Interviewer: The target is a bacterial DUF6036 domain-containing protein: MELHSIEEIAKVLNAEKIRYIVVGGLAVNAHGYQRFTNDIDLVISLEPDNIRRALYALISIGYNPSVPISPEDFAVAENRATWHEEKSMLVLKLWSDSHRRTPINVFIREPFDFDAEWEKVIYTAMGDVAKIPILSYNALIRMKEEAGREKDLLDISALRKLDPYRS

The starting binder is a 78-residue miniprotein: DDDEEVQFLLYNALQYAKANGISPKDAKNYLIRVLRRIFDALDDPDDPDVSILRAFTYNELLSYVENNPEFSEFLEEQ

Predicted complex (target, then binder):
């Protein structure tokens, strides 16, 4: 992924006052474990207005859904439940010709209590963007424990061992 | 390309070091460990395109960190 693309994504989301939390590999990097990651993984508040503003903001900088799902379709909770139950869908992937190296994954369900975790986010800076909300350490560990893939277990192990200033 | 991906991870490492008040010495050592892990992860004996990993010794990693503009900026902020 590219710093410029992350900067543009965060700028447009912050300008629209979107409630979003960065999770996944970029969140792992923000907590000190530097390993390659390709996608920016987002959990957004699933309030219909927040969904519409978030997805239209991302479209405005050149992102498009990888499947024929509009922001209005995504805003309907019953649609998201159906996609999860019938298609085993976890995220809506967004792709851009202008940001080819930084695809976006937007979660269609809350993997944690969003309102509770929103109060616990840490902030990181990326280029000219001062405040990018990152999932808390404890919630990130829990989310990876629930996912349970080999790469998630490696991330957990690395995050728990990382303390460059205490060794 | 791969150099941009490495530069991005070094940038993230320095943002982490700033946020946690890590000393210049410890930050340098942290960046060297980050580079070593990245190059070890790229070193696949079944992949003939891992020549970048074979070119880097400890002294080359040290030079890579010390010549990094983001690391120089970190030092000035201390």
């Amino acid at each position: 992924m590219e710093l410029h693309s992350i900067e543009e994504i965060a700028k447009v989301l912050n300008a629209e006052k979107i409630r979003y939390i960065v999770v996944g590999g970029l969140a792992v990097n923000a907590h000190g474990y530097q390993r390659f990651t390709n996608d920016i993984d987002l959990v957004i508040s699933l309030e219909p207005d927040n969904i519409r503003r978030a997805l239209y903001a991302l479209i405005s900088i050149g992102y498009n859904p990888s499947v024929p799902i509009s922001p209005e379709d995504f805003a309907v909770a019953e649609n998201r439940a159906t996609w999860h139950e019938e298609k085993s869908m976890l995220v809506l992937k967004l792709w851009s010709d202008s940001h080819r190296r930084t695809p976006i994954n937007v979660f269609i369900r809350e993997p944690f209590d969003f309102d509770a975790e929103w109060e616990k986010v840490i902030y990181t800076a990326m280029g000219d963007v001062a405040k990018i909300p990152i999932l808390s350490y404890n919630a990130l560990i829990r989310m990876k424990e629930e996912a349970g893939r080999e790469k998630d277990l490696l991330d957990i192990s690395a995050l728990r061992k990382l303390d460059p200033y205490r060794s | 390309d791969d150099d941009e991906e490495v530069q991005f991870l070094l940038y993230n490492a320095l943002q982490y070091a700033k946020a946690n008040g890590i000393s210049p010495k410890d930050a340098k050592n942290y960046l060297i460990r980050v580079l070593r892990r990245i190059f070890d992860a790229l070193d696949d004996p079944d992949d003939p395109d891992v020549s970048i990993l074979r070119a880097f010794t400890y002294n080359e990693l040290l030079s890579y960190v010390e010549n990094n503009p983001e690391f120089s900026e970190f030092l000035e902020e201390q």

Where do they meet?

Designer: Mainly the binder's first two helices cover the target's N-terminus, its L26 to F36 stretch and the region around its Y165. Structures and outcomes here are all computed by comparing predicted interfaces, never measured. Each mutant is judged against the template, the best design so far.

Interviewer: So if I introduce F8Y, does binding go down?

Designer: Yes, predicted binding drops sharply. F8, on the binder's first helix, nestles against target M1, L3, I6 and L26. Tyrosine leaves no reliable pose, perhaps because this greasy pocket suits polar groups poorly.

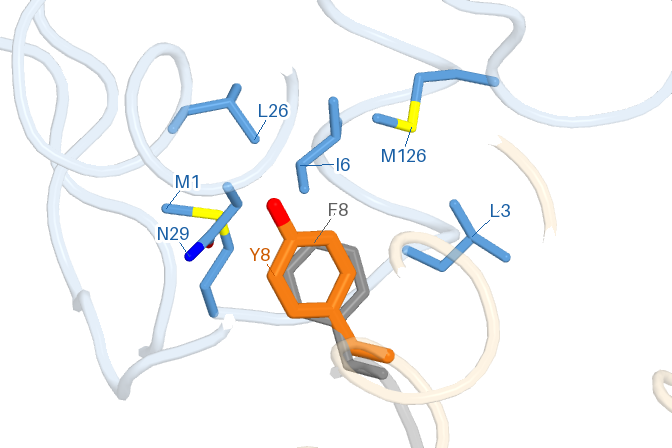
F8Y near target M1, L3, I6 and L26, with the old side chain gray, the new one orange and target residues blue. Dashes in these pictures mark polar contacts in a single prediction; some don't hold up in repeat predictions, and the text doesn't count them.

Interviewer: What would you expect from Y16F?

Designer: Stronger binding, probably, and it becomes the template. Both rings rest on target H31 and G32, but phenylalanine trades P164 for Y165. Binder N20 gains hydrogen bonds to target S167, and binder Y30 reaches target L162. Shedding the hydroxyl may let the target's tail settle closer.

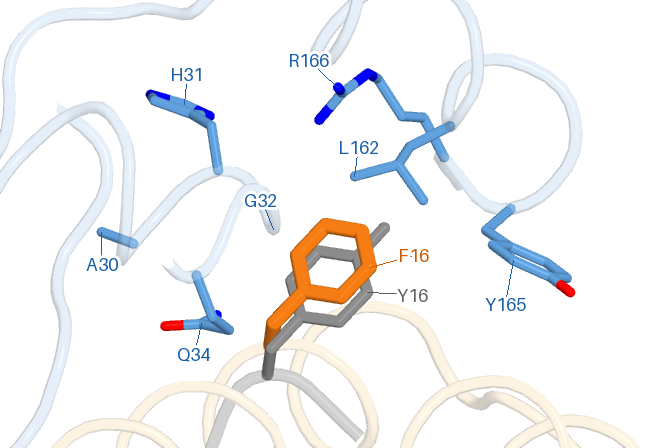
Y16F with target H31, G32 and Y165.

Interviewer: Would you keep I22M or drop it?

Designer: Drop it; predicted binding suffers badly. I22, in the loop after the first helix, leans on target Y165, which methionine only grazes. The binder's new links to S167 and L162 vanish too, so the branched isoleucine may brace that tail.

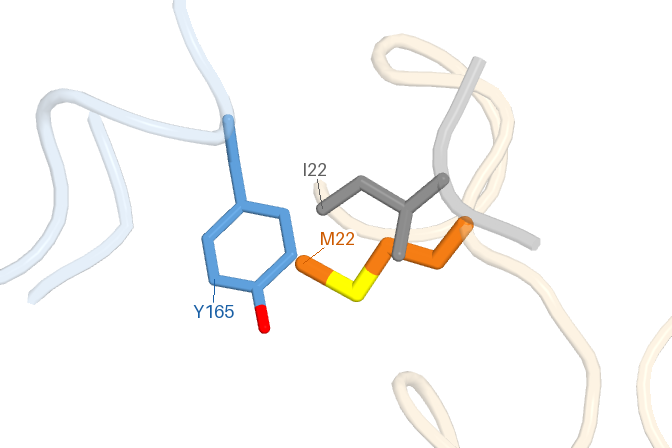
I22M beside target Y165.

Interviewer: With F8R, is binding tightened or loosened?

Designer: Greatly loosened, the prediction says. Where phenylalanine fills the target's hydrophobic pocket, arginine yields no dependable placement. Burying a charge there is presumably costly.

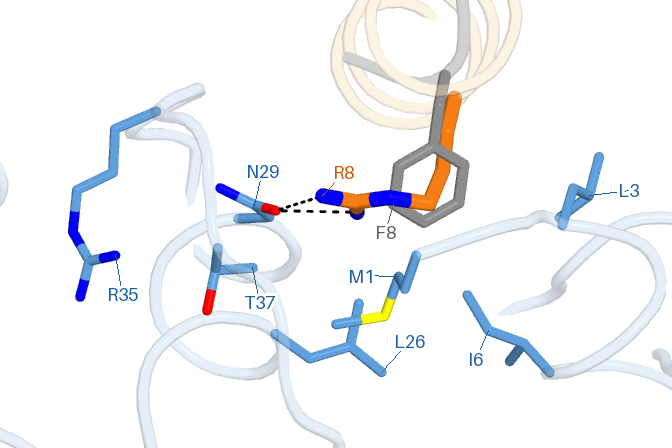
F8R among target M1, L3, I6 and L26.

Interviewer: If I introduce F16D, does binding go down?

Designer: Yes, steeply in the prediction, and the pose becomes uncertain. A short, charged aspartate probably cannot replace a ring spread over target H31, G32 and Y165.

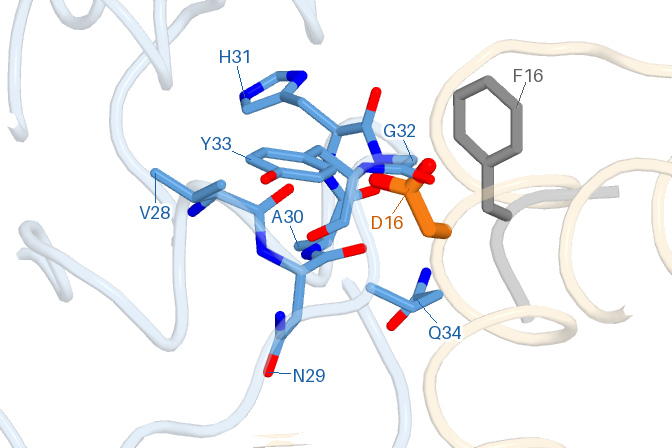
F16D laid onto the earlier design's pose, near target H31, G32 and Q34.

Interviewer: What would you expect from A41E?

Designer: Expect stronger binding, so this is the new template. The alanine, on the second helix, just brushes target F36. Glutamate makes no lasting target contact, and binder D1 loses a salt bridge to target R101. The contacts don't explain the gain.

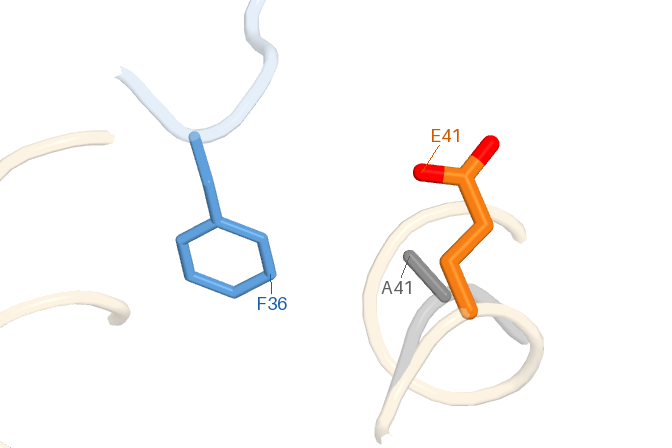
A41E near target F36.

Interviewer: Keep A19R or drop it?

Designer: Keep it as the template; predicted binding improves. Alanine, late in the first helix, hardly reaches target S167. Arginine hydrogen-bonds to the backbone of target A30 and lies against I122, while binder Y11 gains contact with target A125. A long chain with a polar tip seems to serve both needs.

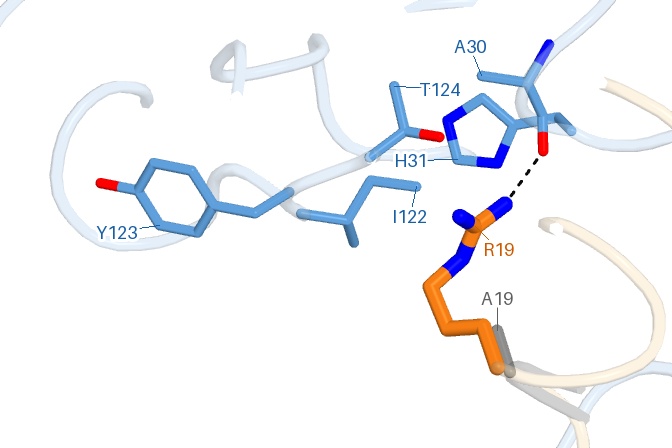
A19R with target A30, H31 and I122.

Interviewer: Does F16M tighten or loosen binding?

Designer: It loosens it greatly, going by the prediction. The ring's contacts with target H31, G32 and Y165 give way to an unreliable pose. Methionine is hydrophobic, but may lack the necessary flat, rigid shape.

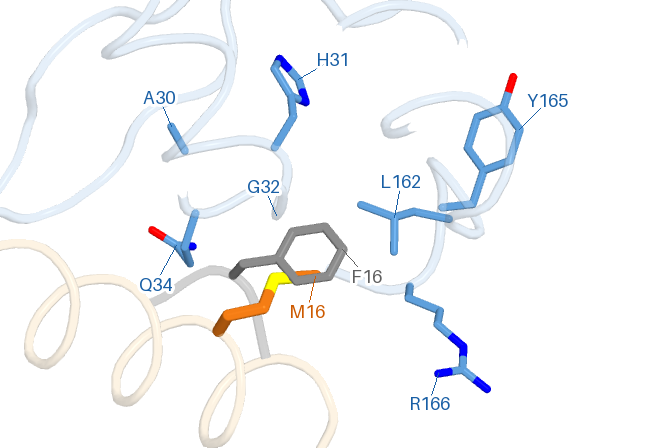
F16M near target H31, G32 and Y165.

Interviewer: And if I introduce N20Q, does binding go down?

Designer: No, predicted binding holds steady, and the template keeps N20. Asparagine hydrogen-bonds to both backbone and side chain of target S167. Glutamine retains only the backbone bond, while binder E5 gains one to target M1's backbone. Either amide seems adequate.

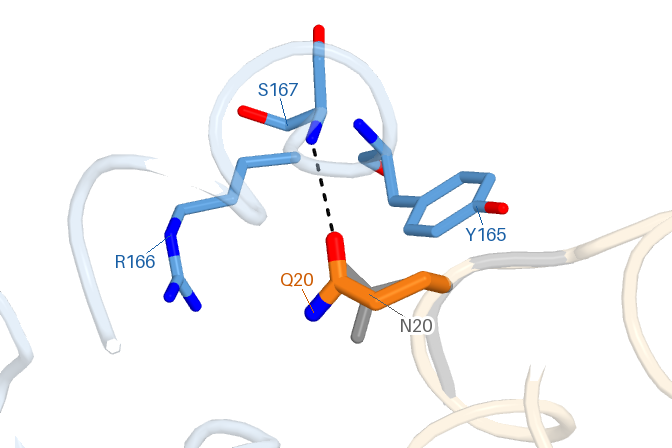
N20Q beside target Y165, R166 and S167.

Interviewer: What would you expect from R33F?

Designer: Weaker binding, likely. This second-helix arginine hydrogen-bonds to target Y165. Phenylalanine touches target L162 instead, and binder R37 loses its bond to target Q34's backbone. The packing apparently doesn't repay those polar links.

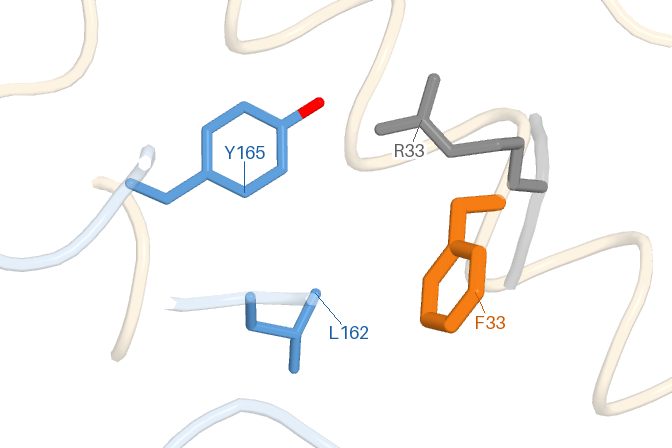
R33F with target L162 and Y165.

Interviewer: Would you keep F16L?

Designer: Drop it; modelled binding suffers heavily. Leucine still meets target H31 and Y165 but misses G32. Binder Y11 loses target A125, and binder R19 leaves target I122, although new contacts form, including R19 to target T124. I infer that a flat ring over the glycine helps seat the helix.

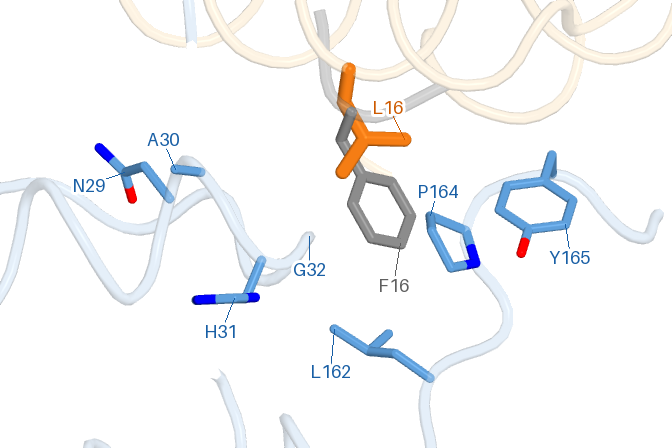
F16L near target H31, G32 and Y165.

Interviewer: With E41Y, is binding tightened or loosened?

Designer: Loosened, by the look of the prediction. Tyrosine packs against target F36, which glutamate at most skims, but binder R37's bond to target Q34's backbone disappears. The bulk may disturb that neighbour one helical turn away.

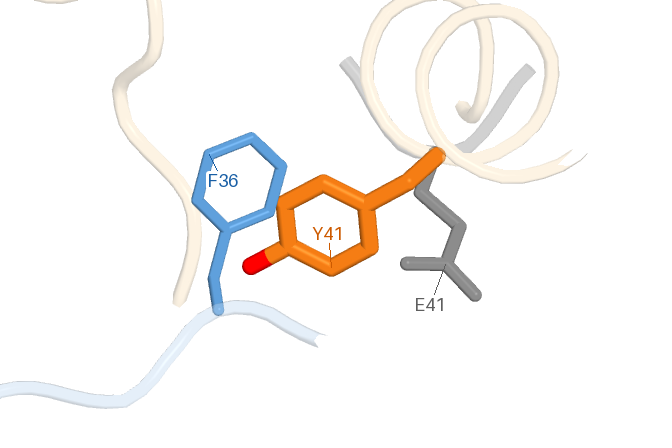
E41Y beside target F36.

Interviewer: If I introduce L9N, does binding go down?

Designer: Yes, predicted binding plunges. Leucine, on the first helix, lies across target Q34, R35 and F36. Asparagine loses R35, and binder R37 shifts its hydrogen bond from target Q34 to Y33. A polar amide probably covers this surface poorly.

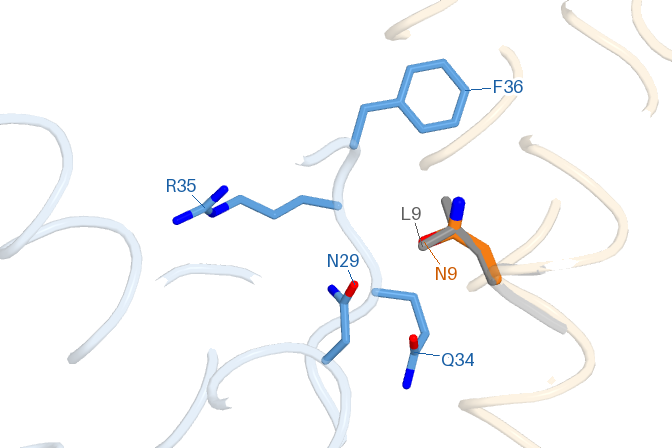
L9N with target Q34, R35 and F36.

Interviewer: What would you expect from E5Y?

Designer: Expect weaker binding. Tyrosine keeps glutamate's contact with target F36 and adds a hydrogen bond to target T37's backbone. But binder E4 loses its salt bridge to target R101, and binder R33 and R37 lose their hydrogen bonds. The larger ring may nudge the binder out of position.

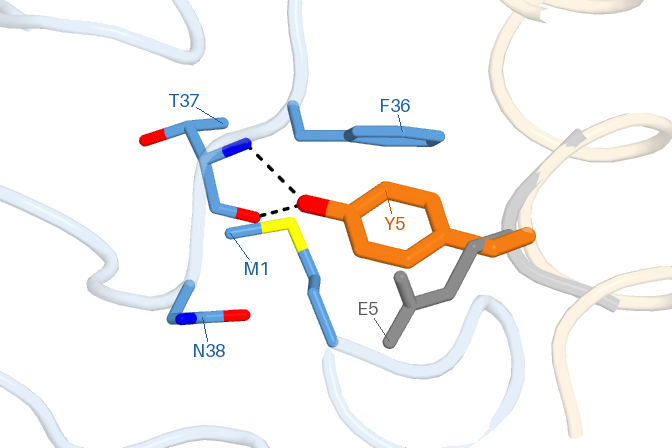
E5Y near target M1, F36 and T37.

Interviewer: Keep D26M or drop it?

Designer: Either way; predicted binding doesn't really shift, so D26 stays. On the second helix, aspartate and methionine both touch target Y165, suggesting the charge matters little.

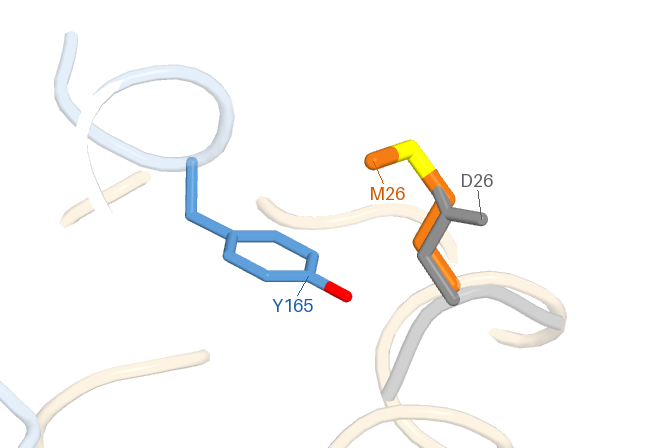
D26M beside target Y165.

Interviewer: Which design comes out best?

Designer: The one carrying Y16F, A19R and A41E, with a confidently modelled interface and far better predicted binding than the start: DDDEEVQFLLYNALQFAKRNGISPKDAKNYLIRVLRRIFDELDDPDDPDVSILRAFTYNELLSYVENNPEFSEFLEEQ

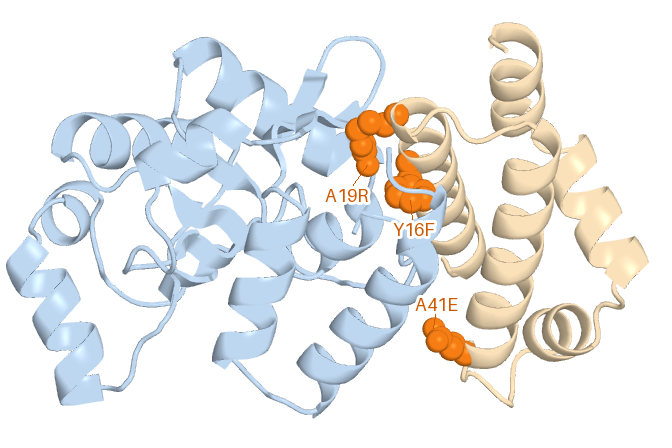
The final complex, target pale blue and binder pale orange, with side chains that differ from the start as orange spheres.

Interviewer: What does this target want from a binder?

Designer: The predictions favor four hydrophobic anchors on the binder: F8 in the pocket of target M1, L3, I6 and L26; L9 across target Q34 to F36; F16 over target H31 and G32; and I22 against target Y165. Around them, they favor arginine at binder 19, reaching target A30 and I122, and at binder 33, bonding to target Y165. Glutamate does best of those tried at binder 41, for unclear reasons, while positions 20 and 26 tolerate the swaps tested.

They disfavor polar groups at binder 8, 9 and 16, and even hydrophobic replacements of another shape at 16 and 22. Avoid the added rings at 5, 33 and 41 too: each gains a local contact, but polar links are lost and predicted binding falls.